# Substitutions in a nanobody against a BsuPI domain protein

The target was an intracellular proteinase inhibitor BsuPI domain-containing protein from Micrococcaceae.

Target sequence: MTVAAETDEKAYGPDEDPVLSLVVRNEGTEPCTVNVGTSQMEFVLTRADERVFSSIDCQQSSQDLQRTIAPGGEERATFEWSRKRSVPGCTPVDQDPAAGGYTLTTRLGARSSDPVEFTLQ

Starting nanobody, numbered sequentially along the chain: QVQLVESGGGLVQAGGSLRLSCAASGITSGINEMAWYRQDPGKQRALVARIYVKDSTDYDDSVKGRFTISRDNAKNTVHLQMNSLKPEDTAVYYCNALDILRGADYWGQGTQVTVSS

A model of the two together, with the target as the first chain:
């Protein structure tokens, strides 16, 4: 089982919101049952080593969801980021994300993706 | 609170068509994707179709070319157009929504689709 991160574009203009994906792939030869619920997911955005956003910062509850993924199959979750910053504990943040280079990392349970880079304009 | 209400199920002859609708209420700007699942008697729920935030879609192979998922974002309504129905499509169909920011996976109560041969 592997976890990947994807974005729908590599660069986004001021009026474009990035679409972020968490992808879980079964690259083995046997069916694999895994919890793909929101209790296991995290989308993290960083800029110059600063955490800008996490999907779990404002999460007040979460769900478990067991899925069996066939060999060569995948499961996906897709998130349109509104270009708003977040912090742990969900304290409001007034500053919008600055223009520049960003990194997406996704996690499912103990598995993390390789980082994926994109640019906000 | 988010609520999902399915409609449009019923009895139809093989080869016929049905259109399911799922109206979502109580939604803020957090719903990331919506889907239709179905459950055969004695089996687990299985994905039928999913629609993502920019209207890209994903279908189970058994329904490709026959079913179409679509979304009306102005009304927070998702539809499943089911054409060329087969007896094996008989199931309870559930609407599903994923809200990553709230950490929630919402389900409707289901609507019965019965396809007679």
């Amino acid at each position: 089982m592997t976890v990947a991160a994807e974005t729908d574009e590599k660069a986004y203009g001021p009026d474009e919101d990035p679409v972020l994906s968490l992808v879980v792939r079964n690259e083995g030869t046997e069916p694999c049952t895994v919890n793909v619920g929101t209790s296991q997911m995290e989308f993290v955005l960083t800029r110059a080593d600063e955490r800008v956003f996490s999907s779990i910062d404002c999460q007040q509850s979460s769900q478990d969801l067991q899925r069996t993924i066939a060999p060569g199959g995948e499961e996906r979750a897709t998130f349109e980021w509104s270009r708003k910053r977040s912090v742990p504990g969900c304290t409001p943040v007034d500053q919008d994300p600055a223009a520049g280079g960003y990194t997406l990392t996704t996690r499912l349970g103990a598995r993390s993706s390789d980082p994926v880079e994109f640019t906000l304009q | 609170q988010v609520q999902l209400v399915e409609s449009g199920g019923g009895l139809v002859q093989a080869g016929g068509s049905l259109r399911l609708s799922c109206a979502a209420s109580g939604i803020t700007s957090g719903i990331n994707e919506m889907a239709w699942y179905r459950q055969d008697p004695g089996k687990q729920r299985a994905l039928v179709a999913r629609i993502y935030v920019k209207d890209s879609t994903d279908y189970d192979d058994s329904v490709k070319g026959r079913f179409t998922i679509s979304r009306d974002n102005a009304k927070n309504t998702v539809h499943l157009q089911m054409n060329s129905l087969k007896p094996e499509d008989t199931a309870v169909y559930y609407c599903n929504a994923l809200d990553i920011l709230r950490g929630a996976d919402y389900w409707g109560q289901g609507t019965q689709v019965t396809v007679s041969s």

All structures and binding effects here are a prediction model's estimates, presumably sensible but never measured.

## 1. R102H

Computed binding went down with R102H in CDR3. The arginine's backbone had hydrogen-bonded to target S61, whereas histidine only grazed target Q59 to S61. Its binder neighbours L101 and G103 also lost backbone hydrogen bonds, suggesting a disturbed loop.

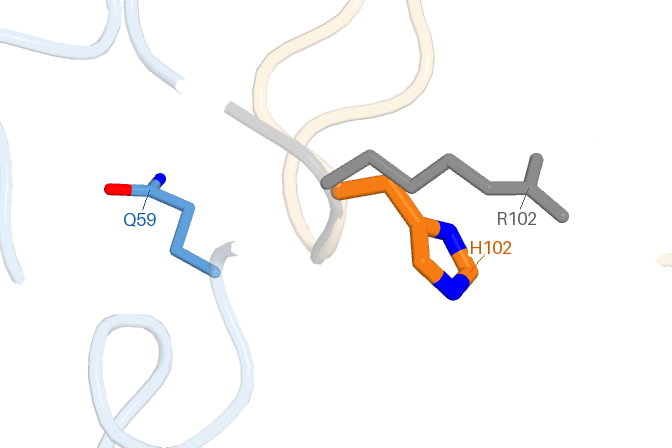
R102H near target Q59, with the old side chain gray, the new one orange and the target blue. Dashes in these pictures mark polar contacts in a single prediction; the discussion ignores those that don't recur across predictions.

## 2. E33W

E33W in CDR1 ranked worse than the starting design. Glutamate had hydrogen-bonded to the backbone of target T78, and the tryptophan could not be placed reliably. Its bulky ring probably suited this polar contact poorly.

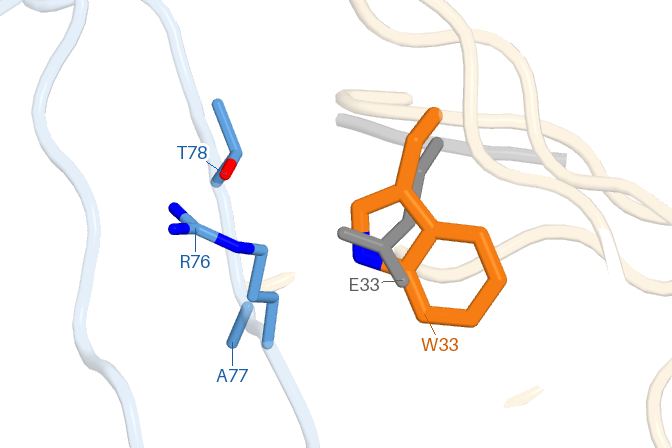
E33W beside target R76, A77 and T78.

## 3. V53Y

With V53Y in CDR2, the modelled interaction got much weaker. Valine had rested against target V19 and E80. The tyrosine's position was uncertain, perhaps because there was too little room for a ring.

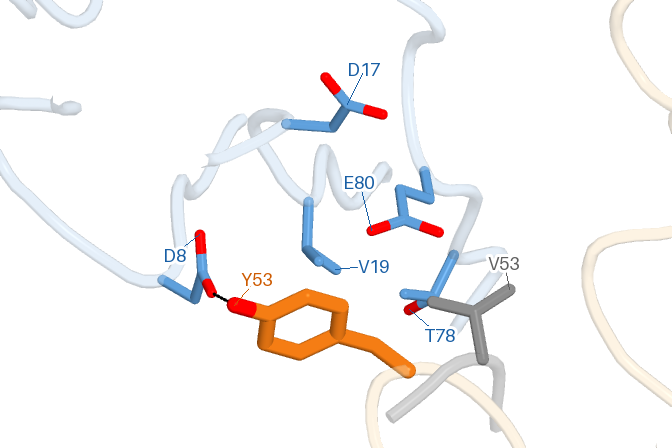
V53Y with target residues including V19, T78 and E80.

## 4. L101S

L101S in CDR3 came out ahead in the prediction and became the running best. Serine kept leucine's contact with target F53 but gave up its packing on F79 and its backbone hydrogen bond to Q59. Other hydrogen bonds disappeared too, yet binder I100 gained contact with target A77 and T78, and binder V53 with F79. The smaller residue may have let these hydrophobic side chains settle closer.

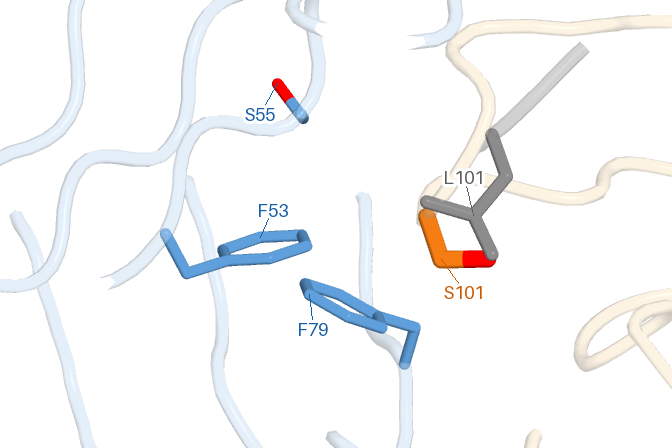
L101S near target F53, S55 and F79.

## 5. I100T

I100T in CDR3 was predicted to destabilize the complex greatly. Isoleucine had nestled against target F43, A77, T78 and F79, while threonine had no dependable placement. Being smaller and more polar, it probably could not cover this largely hydrophobic patch.

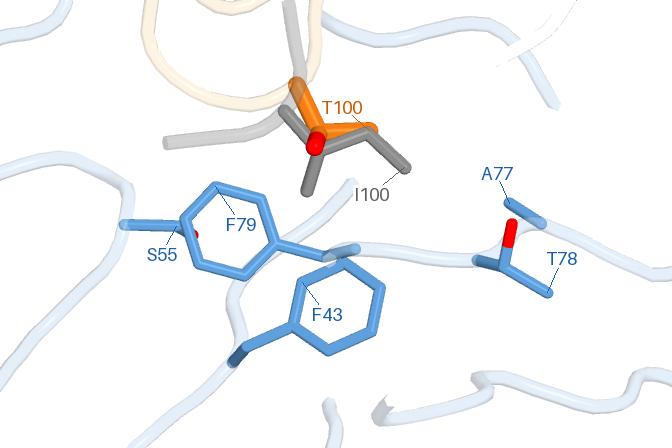
I100T among target F43, S55 and A77 to F79.

## 6. I100D

Aspartate at the same position, I100D, ranked far worse than the running best. No trustworthy structure emerged, but burying a charge where isoleucine had met target F43 and F79 would likely be costly.

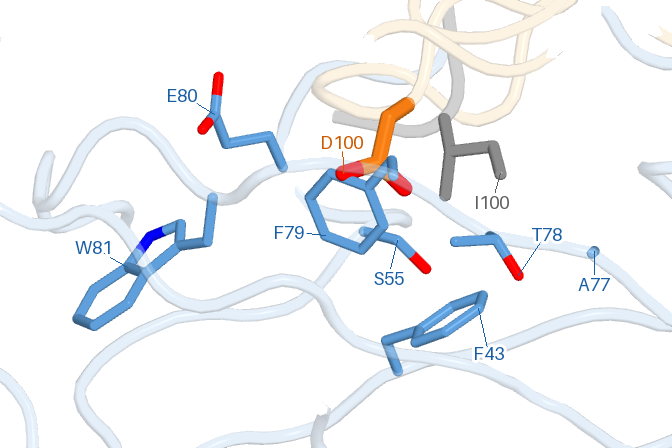
I100D laid onto the earlier design's pose, near target residues including F43 and F79.

## 7. R102H

With S101 now in the binder, R102H raised computed binding and was kept. Here the arginine had only skimmed the target, while histidine packed against target Q60 and formed a backbone hydrogen bond with it. Binder L98 also gained contact with target A77.

The contrast with candidate 1 suggests that context mattered: L101S had already removed the arginine's backbone bond to target S61, leaving less to lose.

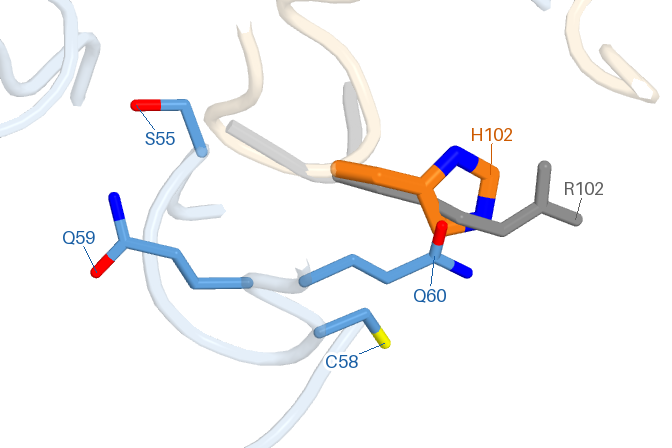
R102H beside target S55, C58, Q59 and Q60.

## 8. I100T

Repeated on the design carrying H102, I100T came out far behind in the prediction. Isoleucine's packing on target F43 and A77 to F79 again gave way to an uncertain structure. The neighbouring substitution had apparently done nothing to relax the need for hydrophobic bulk.

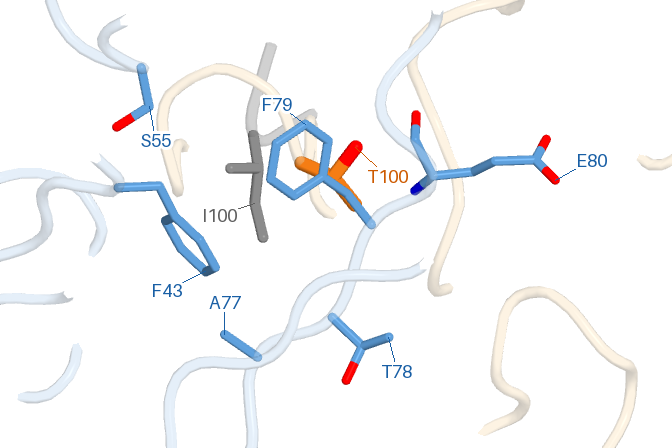
I100T overlaid on the earlier design's pose, with target residues including F43, A77 and F79.

## 9. Y106W

Y106W, at the end of CDR3, made the modelled interaction much weaker. Tyrosine had hydrogen-bonded to target Q60. Tryptophan lay against target S61 instead, and binder W107 lost contact with target L65. The missing hydroxyl, the larger ring or both may have been responsible.

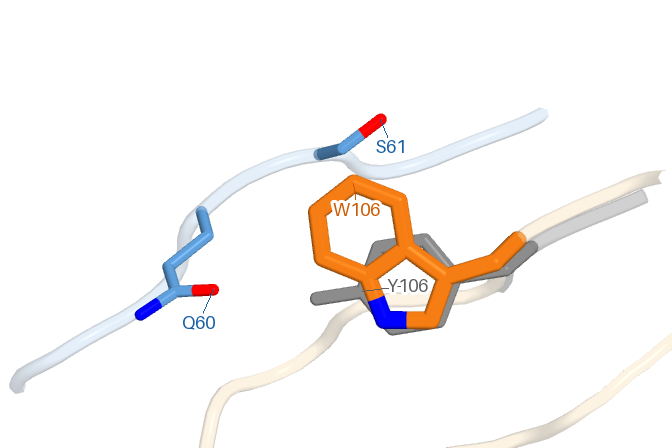
Y106W next to target Q60 and S61.

## 10. D105Y

Computed binding fell sharply with D105Y in CDR3. Tyrosine spread across target G37, T38, Q63 and L65, but lost aspartate's hydrogen bond to T38, and its backbone bond moved from target S61 to Q63. Binder L98 and I100 both lost contact with target A77, so the ring may have gained its own contacts at its neighbours' expense.

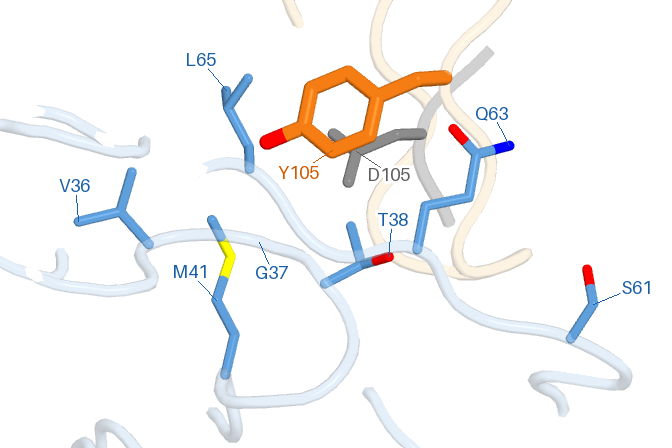
D105Y with target residues including T38, Q63 and L65.

## 11. A104Q

A104Q in CDR3 was predicted to stabilize the complex and joined the running best. Alanine had simply rested against target S61, while glutamine hydrogen-bonded to it. An amide plausibly suits this stretch of the target, which is rich in serine and glutamine.

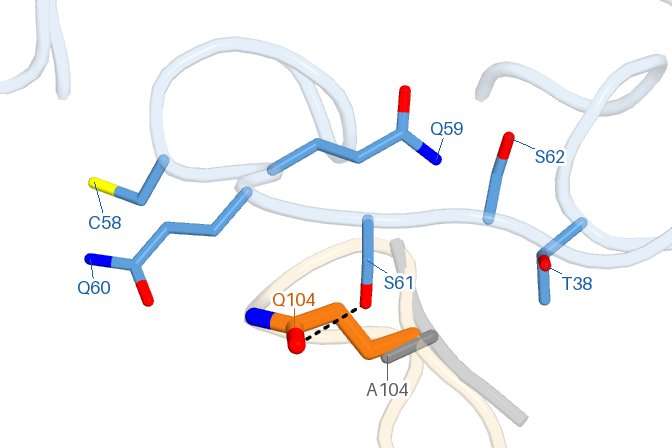
A104Q near target T38 and C58 to S62.

## 12. S101L

Restoring the original leucine with S101L ranked far worse. Serine had made only glancing contact, whereas leucine packed against target F53 and F79 and recovered its backbone bond to Q59. However, binder Y37, L47 and L98 lost their packing on target L65, R67 and A77, respectively. A snug local fit may have shifted the rest of the interface.

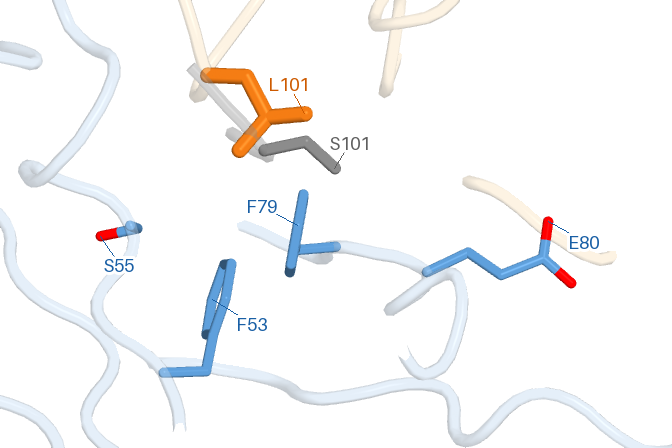
S101L among target F53, S55, F79 and E80.

## 13. S101D

The modelled interaction got weaker with S101D. Aspartate sat more closely against target F79 than serine had, but binder E33 lost its hydrogen bond to target T78, and binder L98 and W107 lost packing. Together with the leucine result, this suggested a preference for a small, neutral residue.

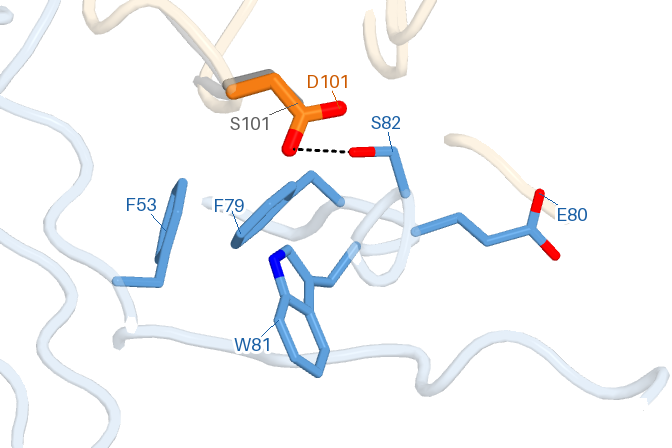
S101D near target F53 and F79 to S82.

## 14. V53M

V53M in CDR2 sent computed binding far down. Valine had been touching target F79, and methionine found no reliable position. As with tyrosine, a longer side chain seemed a poor replacement for compact valine.

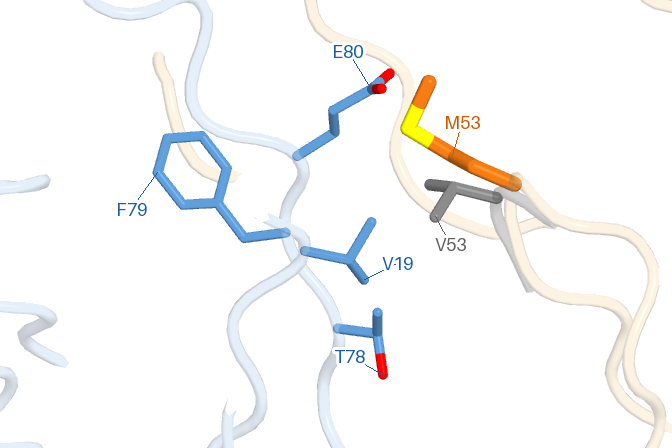
V53M beside target V19, T78, F79 and E80.

## 15. Q104L

Q104L came out behind in the prediction. Leucine traded glutamine's hydrogen bond with target S61 for packing on Q60, and binder E33 lost its bond to target T78. New hydrogen bonds from binder framework residues Q44 and R45 apparently did not compensate.

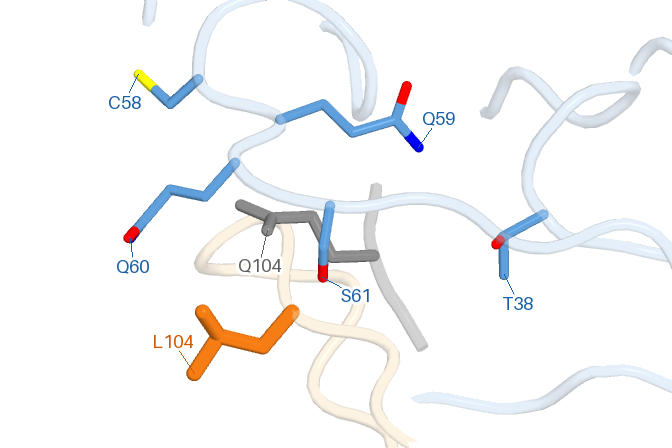
Q104L near target T38 and C58 to S61.

## 16. L98V

L98V, near the start of CDR3, ranked far worse. Leucine had reached target A77, while the valine variant's structure was uncertain. Valine is also hydrophobic, but may have been too short to span the gap.

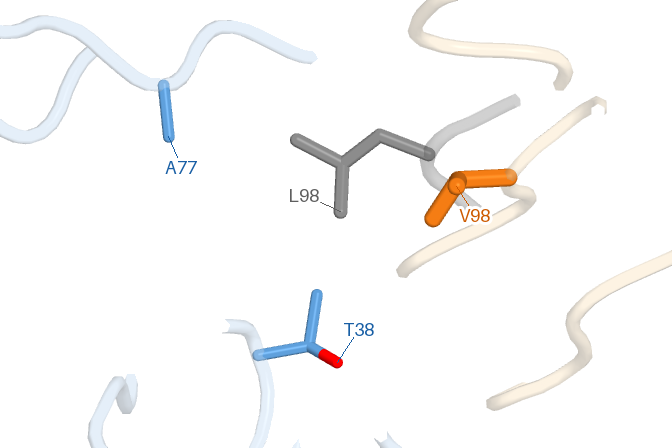
L98V with target T38 and A77.

## 17. I100Q

I100Q was predicted to destabilize the complex severely. Glutamine could not be placed with confidence on the patch around target F43 and F79 that isoleucine had covered. It is uncharged and longer than threonine, so polarity looked like the common problem among the replacements.

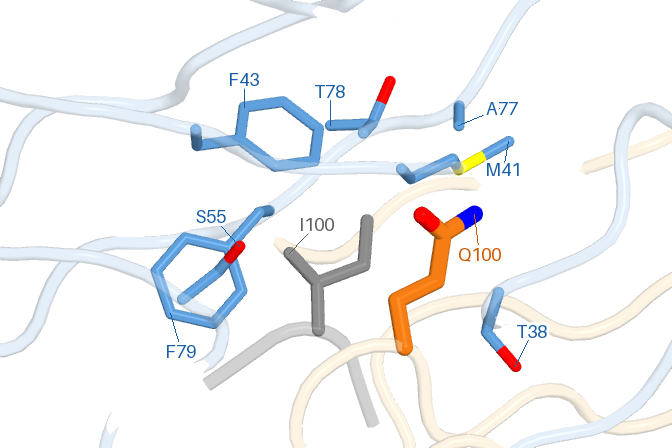
I100Q among target residues including M41, F43 and F79.

## 18. E33Q

With E33Q in CDR1, the modelled interaction got stronger, and the substitution was kept. Glutamine retained the hydrogen bond to the backbone of target T78 and added one to the backbone of R76. Unlike a charged carboxylate, an amide both donates and accepts hydrogen bonds, which probably suited this exposed strand.

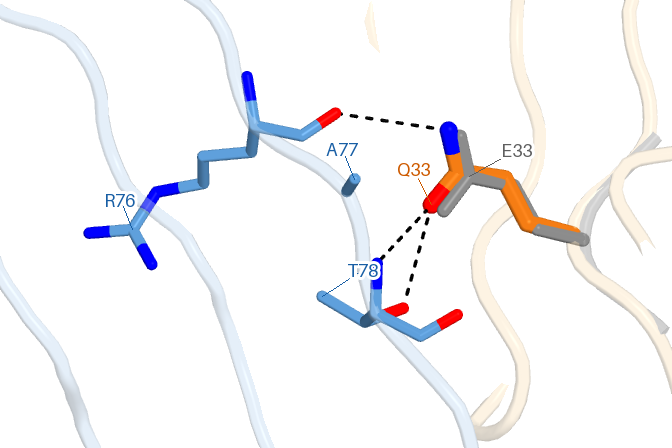
E33Q alongside target R76, A77 and T78.

## 19. Q104L

On the design carrying Q33, Q104L lowered computed binding steeply. Glutamine had now been hydrogen-bonding to the backbone of target Q60, and leucine merely leaned on that residue. Binder Q33 also lost its bond to target R76, and binder L98 its contact with target A77. Both leucine candidates pointed to a need for a polar side chain here.

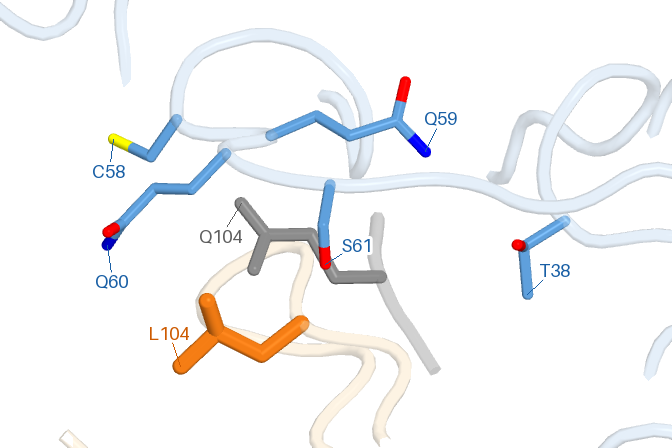
Q104L beside target T38 and C58 to S61.

## What the predictions favor

The best design carried E33Q/L101S/R102H/A104Q and ranked far better than the start.

Its sequence: QVQLVESGGGLVQAGGSLRLSCAASGITSGINQMAWYRQDPGKQRALVARIYVKDSTDYDDSVKGRFTISRDNAKNTVHLQMNSLKPEDTAVYYCNALDISHGQDYWGQGTQVTVSS

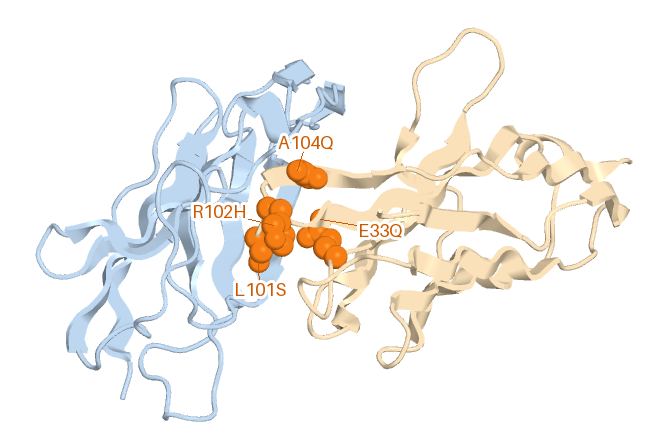
The final complex, with the target pale blue, the binder pale orange and the substituted side chains as orange spheres.

The predictions favored hydrophobic side chains of particular sizes against the target's strands. Binder I100 covered target F43 and A77 to F79, binder L98 reached A77, and binder V53 met V19, T78 and F79. Polar residues at 100, a shorter one at 98 and longer ones at 53 all ranked far worse.

Around this core, the predictions favored hydrogen bonding. Binder Q33 engaged the backbone of target R76 and T78, binder Q104 the target loop at Q60, and binder D105 target T38. In the final model, binder R50 and K54 added salt bridges to target E75 and E80, and the backbone of binder G103 bonded to target S55 and Q59, though these positions were never varied.

Within CDR3, small, neutral serine ranked best at 101, and histidine at 102 helped only once that serine was present. The predictions argued against tryptophan at 33 or 106, tyrosine at 105, leucine at 104, and leucine or aspartate at 101. Several of these gained local packing while contacts elsewhere were lost, so each side chain is best judged by its effect on the whole interface.